How does a binder grip a surface where acidic side chains lie among small hydrophobic groups and tyrosines? Charged groups need partners when they lose their water, while nonpolar patches need a matching shape. That is the problem posed by this site, spread over helices, a strand and loops of a haloacid dehalogenase superfamily protein (subfamily IA) from Halobacteriales.

The target sequence: MYDAVIFDNDGVLTYLTEIDVLERAIETTFGEFGVADPPAEDIEALHHLTIDDLEAVADSYGFDPAAFWRRRDRNAALAQQAEIRAGRKPAFDDVDVLDGLDVPVGVVSNNQAELVAYVVDYYGLDAVDVAIGRQPTLSGLRTKKPDPSMIETVRSRLGVDEPLYVGDSQSDIVAADRAGIDSAFVRRSHRRDAELSTPATHEIEDLRGLPELVEAGE

The starting binder, a 123-residue nanobody: EVQLVESGGGVVQPGGSLRLSCAASGFSISTAYSYWYRQAAGIERELIASIGIIPYTRYVDSVKGRFTISRDNSENTMYLQMNSLRAEDTGLYYCASPRTGEVTYVEEVMAYWGQGTLVTVSS

The predicted pose of the binder on its target:
């Protein structure tokens, strides 16, 4: 059935990053642009990952929004790399399932592209043929999931027709649906009570459920 | 503009050594995956070594133990140390890199390539 598997990263391959780590990276970015102790509402706005919020904040301080965002994403990627090295953002214990899949493997994440590449390297995810994360640009903000663009890009780069997309959030399932491909929702402990308004094609408890799905196809 | 420029190719006897260099400009190699490929006459180009960000290194079996990929971040340059060279190592050697922050082992969609440097192992 499926001729590839494409994975989300956060909540699927690695644990989520603690919110205070990301908030401190935003504070660091403000400091580098000459602003100490920004209001909490400005920090919160920069978690929304929208061009409108970024432009509003940048205008109020007189920053170039593209320059600020590039630095903000760089700082977030560095902070998360430090969490990985410290053992606070580990891989899930079932990621070795990827080694046993007999099809090409991809990764698509809304997390920073630099961080996604670091994850693949740090955790030795040798099965991964193509991985992309969100570029630190205004264009990257426009094309993040639930927009299907990154999934479509990885499908094209893998040279496959019928990938299975594996995610842990509503935006994953919507992005897969918009790309016209099947999805598997991974119900990790952090998603125990999640309800999906757009249903996934499959639901699995962890990655160990994937080999049966891949084998059921061609 | 991103550029990759290989150097260090040449003629060497079997059992000899060469060190190839790949000088990068337009991006920092410390934030990118980098790769060495080789192409012998009449054969498809093949990946032989890769280096990640940390860096994690990978090799195909035919070069493992003989070749070492490395980089010098201060020189923005990647290297391939080739030891115990054999006649079958003769070919054109390319360095390659994906877009910064991306990982790909799919040659057809690799973003950046050098022009290649020739290695001839005389026999």
């Amino acid at each position: 059935m499926y001729d590839a598997v494409i994975f989300d990263n956060d909540g699927v391959l690695t644990y989520l990053t603690e919110i205070d780590v990301l908030e401190r990276a935003i504070e660091t970015t403000f400091g580098e642009f000459g602003v100490a102790d920004p209001p909490a509402e400005d920090i919160e706005a920069l978690h929304h990952l929208t061009i409108d919020d970024l432009e509003a904040v940048a205008d109020s301080y007189g920053f170039d929004p593209a320059a600020f965002w590039r630095r903000r994403d760089r700082n977030a990627a560095l902070a998360q790399q430090a969490e990985i090295r410290a053992g606070r953002k580990p891989a899930f214990d079932d990621v070795d399932v990827l080694d046993g899949l007999d099809v090409p493997v991809g990764v698509v994440s809304n997390n920073q592209a630099e961080l996604v590449a670091y994850v693949v390297d740090y955790y030795g995810l040798d099965a991964v043929d193509v991985a992309i994360g969100r570029q630190p640009t205004l264009s990257g903000l426009r094309t993040k999931k639930p927009d299907p663009s990154m999934i479509e890009t990885v499908r094209s780069r893998l040279g496959v027709d019928e990938p299975l997309y594996v995610g842990d959030s509503q935006s994953d399932i919507v992005a897969a649906d918009r790309a016209g491909i099947d999805s598997a929702f991974v119900r990790r402990s952090h998603r125990r009570d999640a309800e999906l308004s757009t249903p996934a094609t499959h639901e699995i408890e962890d990655l160990r459920g994937l080999p049966e799905l891949v084998e059921a196809g061609e | 503009e991103v550029q990759l420029v290989e150097s260090g190719g040449g003629v060497v006897q079997p059992g000899g050594s060469l060190r190839l260099s790949c000088a990068a400009s337009g991006f920092s190699i410390s934030t990118a995956y980098s790769y060495w490929y080789r192409q012998a006459a009449g054969i498809e180009r093949e990946l032989i070594a890769s280096i990640g960000i940390i860096p994690y290194t990978r090799y195909v079996d035919s070069v493992k133990g003989r070749f070492t990929i490395s980089r010098d971040n201060s020189e923005n340059t990647m290297y391939l140390q080739m030891n115990s060279l054999r006649a079958e190592d003769t070919g054109l050697y390319y360095c390659a890199s994906p877009r910064t922050g991306e990982v790909t082992y799919v040659e057809e969609v690799m973003a950046y390539w050098g022009q290649g440097t020739l290695v001839t192992v005389s026999s």

All structures and effects here come from computation, not experiment. Numbering is sequential along each chain, with no antibody scheme. Each mutant is built on and compared with the baseline, the best design so far.

Problem: What does T104G, in the binder's CDR3 loop, do?

Solution: The modelled interaction gets weaker. T104 only grazes target D129 and V130, and the mutant cannot be placed reliably. Glycine may loosen a stretch where binder V103 and Y105 form backbone hydrogen bonds with target A131 and D129.

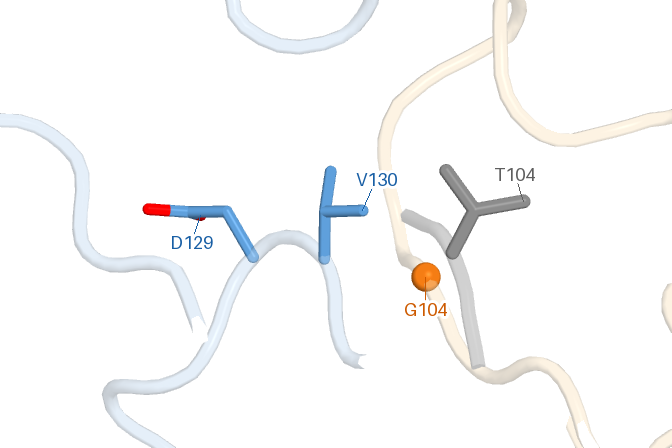
T104G beside target D129 and V130, with the old side chain gray, the new residue orange and target residues blue. Throughout, dashed lines are the polar contacts of just the one model drawn; the discussion ignores those that don't recur across predictions.

Problem: How does T100P, also in CDR3, fare?

Solution: Predicted binding is essentially unchanged, so the baseline stays. Threonine and proline both just brush target Q135, and the loop apparently tolerates the rigid ring.

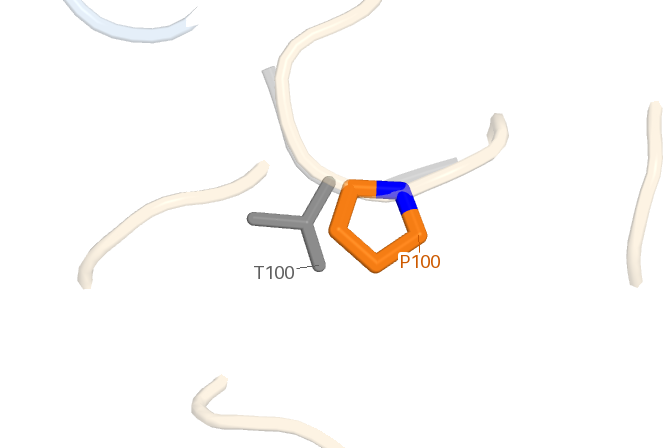
T100P, with no target residue near enough to draw.

Problem: What follows from Y33N+I53N+Y56R+E102Q, spanning all three CDRs?

Solution: The set is predicted to impair binding severely. In the baseline, Y33 and I53 lie against the target helix around A117, Y56 hydrogen-bonds to target D126, and E102 forms a salt bridge with target R157. The mutant has no dependable pose. Losing nonpolar surface and a charge pair could both matter, but no single mutation can be blamed.

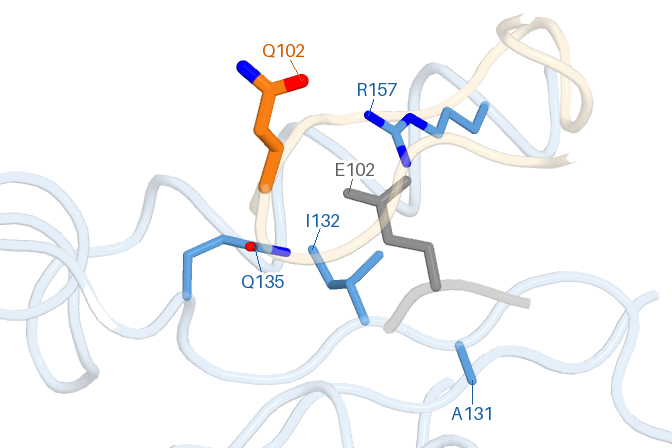
E102Q, laid onto the earlier design's pose, with target A131, I132, Q135 and R157.

Problem: What about R58K+T100P+V106I+V109L, in CDR2 and CDR3?

Solution: This mutant weakens the modelled interaction. R58 rests on target D126 and V109 on target R157, while T100 and V106 make only glancing contact. The new contacts are uncertain. Since T100P alone is neutral, suspicion falls on the other swaps, which preserve chemistry but alter shape.

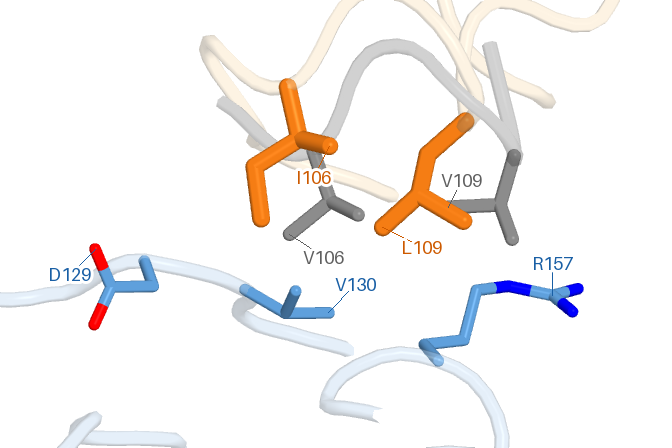
V106I and V109L with target D129, V130 and R157.

Problem: What happens when I54A shortens a CDR2 side chain?

Solution: The modelled interaction gets much stronger, and this becomes the baseline. Like isoleucine, alanine nestles against target Y118, D121 and Y122 and hydrogen-bonds to D121 through its backbone. Binder Y56 now also leans on D121, suggesting that less bulk lets the loop settle against the helix.

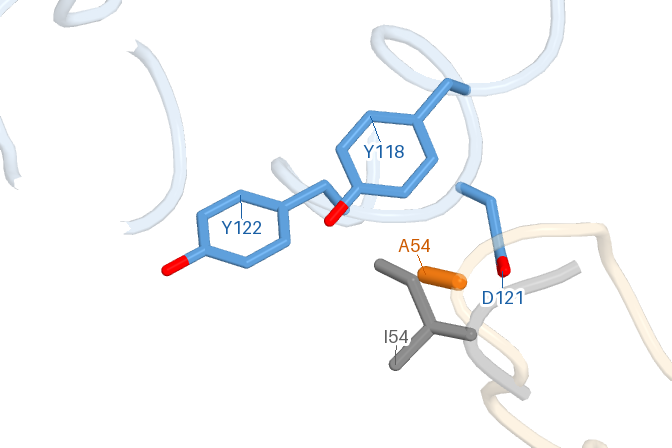
I54A with target Y118, D121 and Y122.

Problem: R99G removes a positive charge from CDR3. What is the effect?

Solution: It is predicted to impair binding. R99 sits near the like charge of target R157, but glycine makes no lasting contact, and binder E102 loses its packing against target I132. Arginine may support the loop's shape enough to outweigh any repulsion.

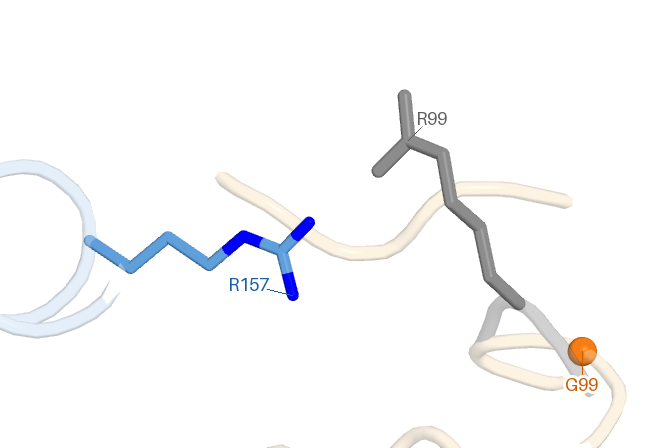
R99G with target R157.

Problem: How does CDR2 respond to G52L?

Solution: Predicted binding falls sharply. G52 lies at the edge of contact with target D121, and the leucine mutant finds no convincing placement. There is probably too little room for the added side chain.

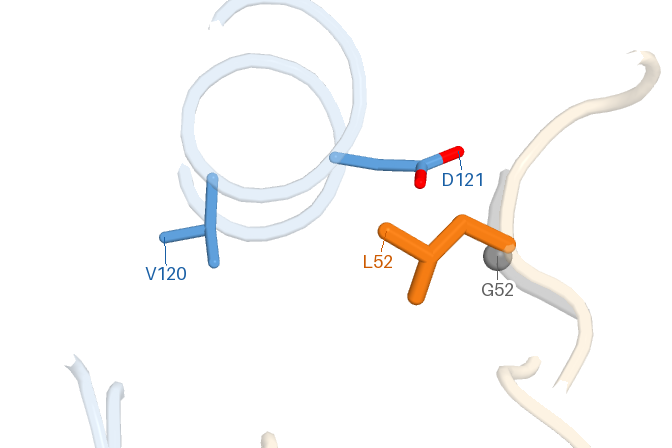
G52L, laid onto the earlier design's pose, with target V120 and D121.

Problem: What does A54L do in the same loop?

Solution: The modelled interaction becomes far weaker. Alanine's fit against target Y118, D121 and Y122 gives way to an uncertain pose. With both leucine and isoleucine well behind alanine, size is the likely constraint.

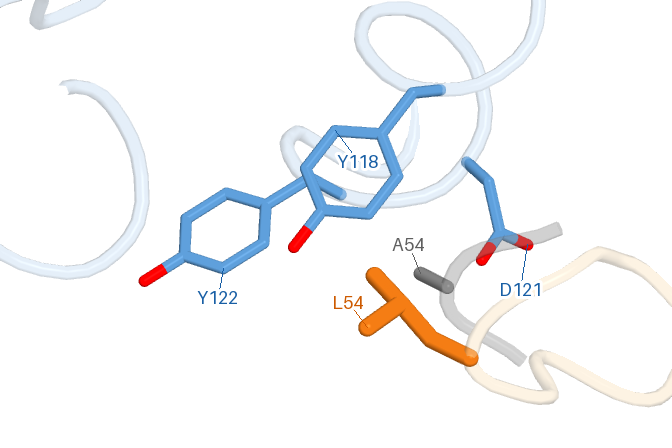
A54L with target Y118, D121 and Y122.

Problem: V103I adds one carbon to CDR3. What results?

Solution: A large loss of binding is predicted. V103 sits against target A117, V120 and A131 and pairs backbones with A131. The mutant cannot be positioned with confidence; extra bulk in this niche might pry the backbones apart.

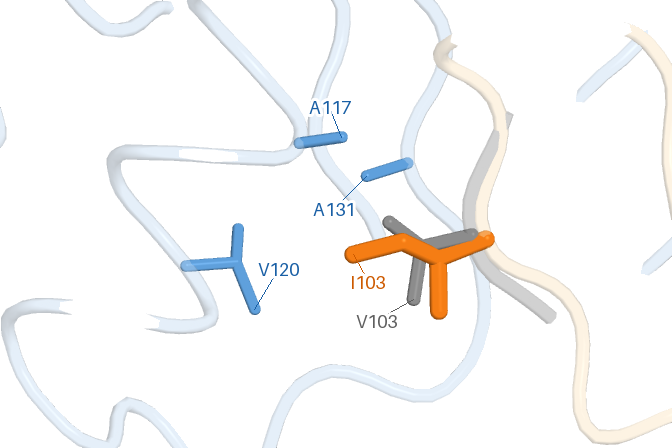
V103I with target A117, V120 and A131.

Problem: And G101A, nearby in CDR3?

Solution: It greatly weakens the modelled interaction. Glycine skims target A113, E114 and A117, whereas alanine presses on A113 and E114. Meanwhile binder T31 loses contact with target E114, and binder T100 loses its backbone hydrogen bond to target Q135. The methyl group seems to gain contact by displacing its neighbours.

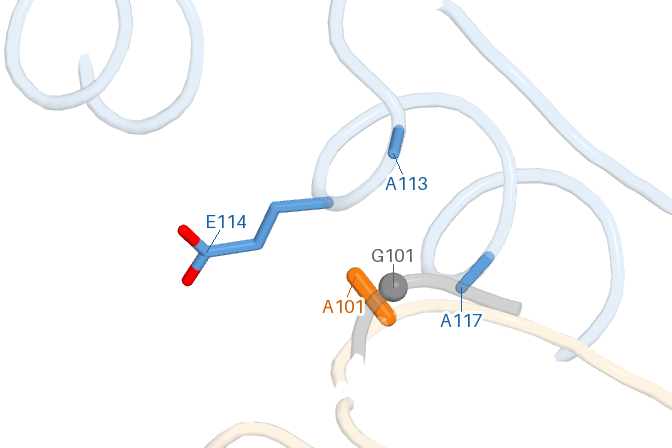
G101A with target A113, E114 and A117.

Problem: How does Y56R in CDR2 fare by itself?

Solution: It is predicted to improve binding and joins I54A in the baseline. Tyrosine lies against target D121 and Y122. Arginine keeps the backbone hydrogen bond to D121, contacts D121 and G124, and adds a salt bridge with target D126, which plausibly suits this acidic patch. The earlier combination containing Y56R gave no sign of this benefit.

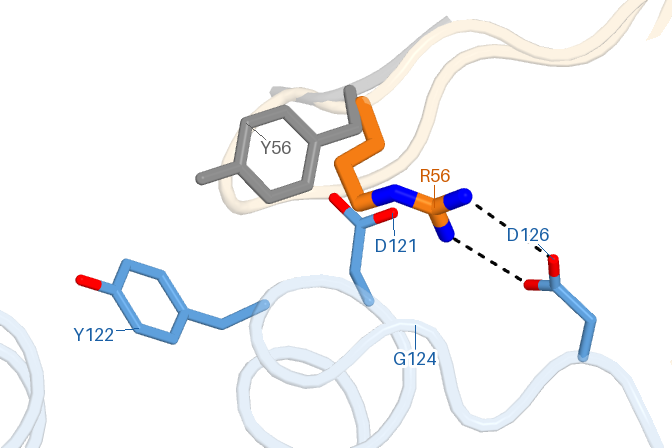
Y56R with target D121, Y122, G124 and D126.

Problem: What comes of Y33W+A54H+R56A+V106N, across the three CDRs?

Solution: The modelled interaction gets much weaker. H54 gains a hydrogen bond to target Y118, N106 one to the backbone of target R157, and binder R58 trades packing on target D126 for a salt bridge with D121. However, A56 cannot bridge to D126, W33 lacks tyrosine's bond to the D121 backbone, and binder Y105 loses its pairing with target D129. Those losses and the bulk at position 54 may outweigh the gains, though their shares are unknown.

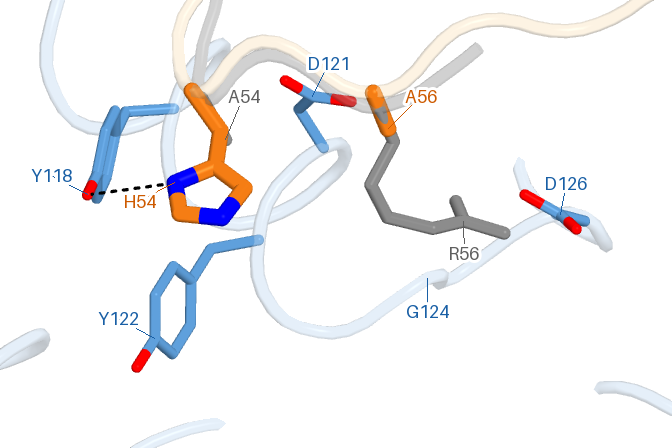
A54H and R56A with target Y118, D121, Y122, G124 and D126.

Problem: What does V106I alone do in CDR3?

Solution: Predicted binding holds level, and valine stays. Valine lightly touches target D129, V130 and R157, while isoleucine fits more closely against D129, V130 and L158. The added contact brings no evident benefit.

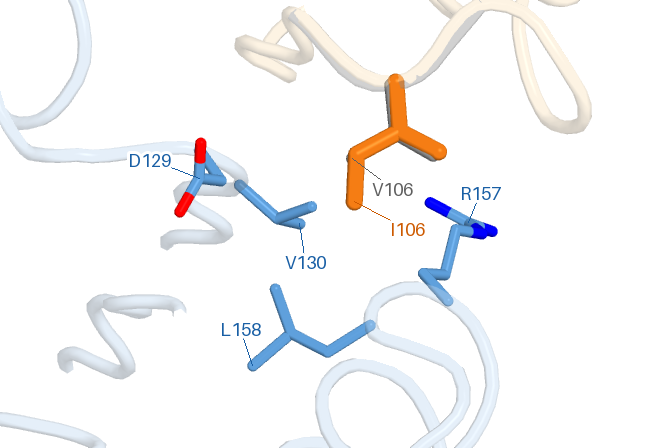
V106I with target D129, V130, R157 and L158.

Problem: How does I53L+P55G+P98S+T100P, in CDR2 and CDR3, turn out?

Solution: The modelled interaction gets stronger, and all four mutations enter the baseline. L53 keeps isoleucine's contacts and also reaches target E114. G55 makes a backbone hydrogen bond to target D121, which proline, lacking an amide hydrogen, cannot donate. Position 98 has no steady contact either way, and P100 gives up the backbone bond to target Q135. Binder V103 gains packing on target V120, while binder Y33 loses its packing on D121. The CDR2 changes are a plausible cause, but neither is tested alone.

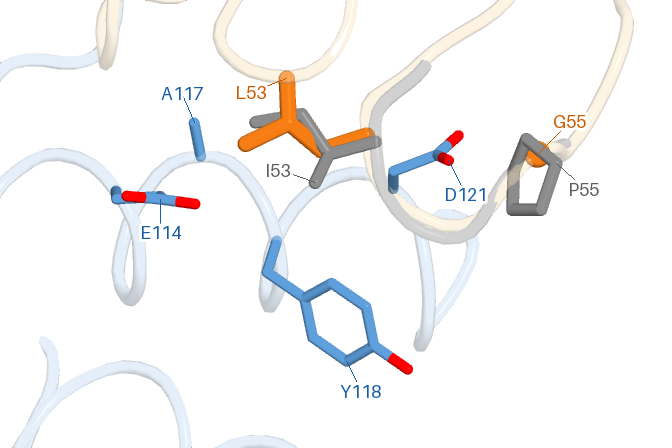
I53L and P55G with target E114, A117, Y118 and D121.

Problem: What is the effect of R56H in CDR2?

Solution: Little change in binding is predicted, so arginine remains. Histidine loses the salt bridge with target D126 but adds a hydrogen bond to the D121 backbone and contacts target Y122 in place of G124. These contacts may compensate, implying that the salt bridge is replaceable.

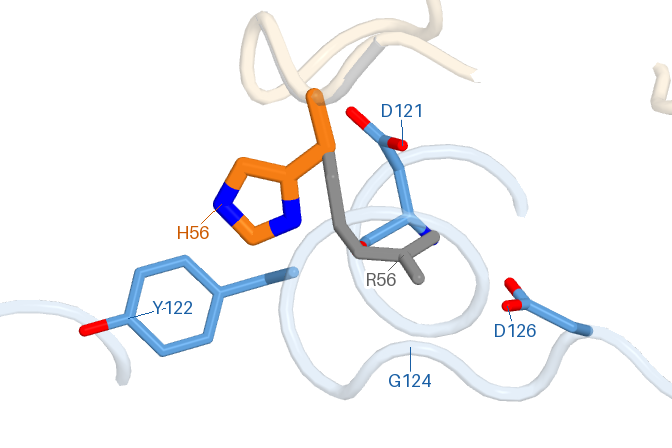
R56H with target D121, Y122, G124 and D126.

Problem: What if V106K puts a charge into CDR3?

Solution: The modelled interaction stays about as strong, and the baseline is kept. Lysine lies against target L158, with no salt bridge to the nearby D129 that valine grazes. This position appears permissive.

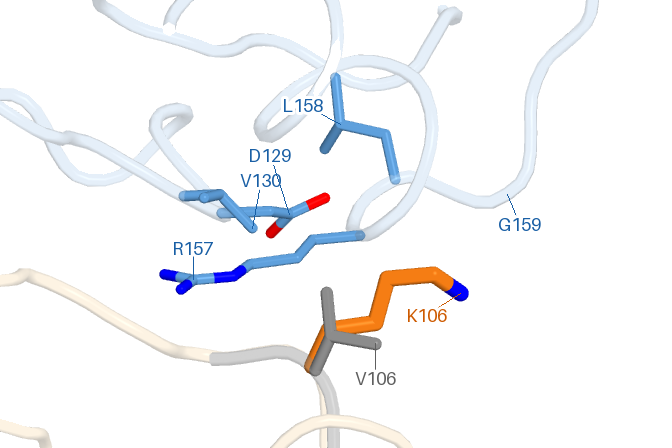
V106K with target D129, V130, R157, L158 and G159.

The best design carries I53L+I54A+P55G+Y56R+P98S+T100P and is predicted to bind far better than the start.

Its sequence: EVQLVESGGGVVQPGGSLRLSCAASGFSISTAYSYWYRQAAGIERELIASIGLAGRTRYVDSVKGRFTISRDNSENTMYLQMNSLRAEDTGLYYCASSRPGEVTYVEEVMAYWGQGTLVTVSS

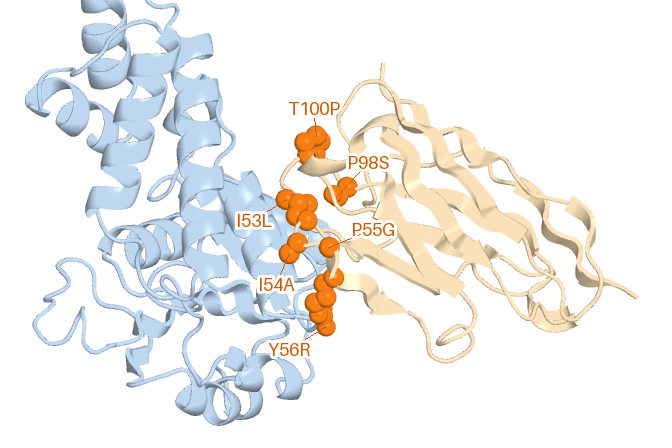
The whole final complex, with the target pale blue, the binder pale orange and side chains that differ from the start as orange spheres.

The predictions favor a binder whose CDR2 backbone, from positions 53 to 56, hydrogen-bonds to target D121. That arrangement goes with a hydrophobic residue at 53, a small alanine at 54, and glycines at 52 and 55. Arginine or histidine serves at 56, and in the best design both R56 and R58 pair with target D126. Binder Y33 adds hydrogen bonds to the helix backbone.

In CDR3, the models favor glycine at 101, valine at 103 and threonine over glycine at 104, with V103 and Y105 pairing backbones with target A131 and D129. Binder E102 and V109 meet target R157, R99 is better kept than replaced by glycine, and position 106 allows some variety. The changes to avoid are added bulk at binder positions 52, 54, 101 and 103, and any that buy new side-chain contacts at the cost of backbone hydrogen bonds.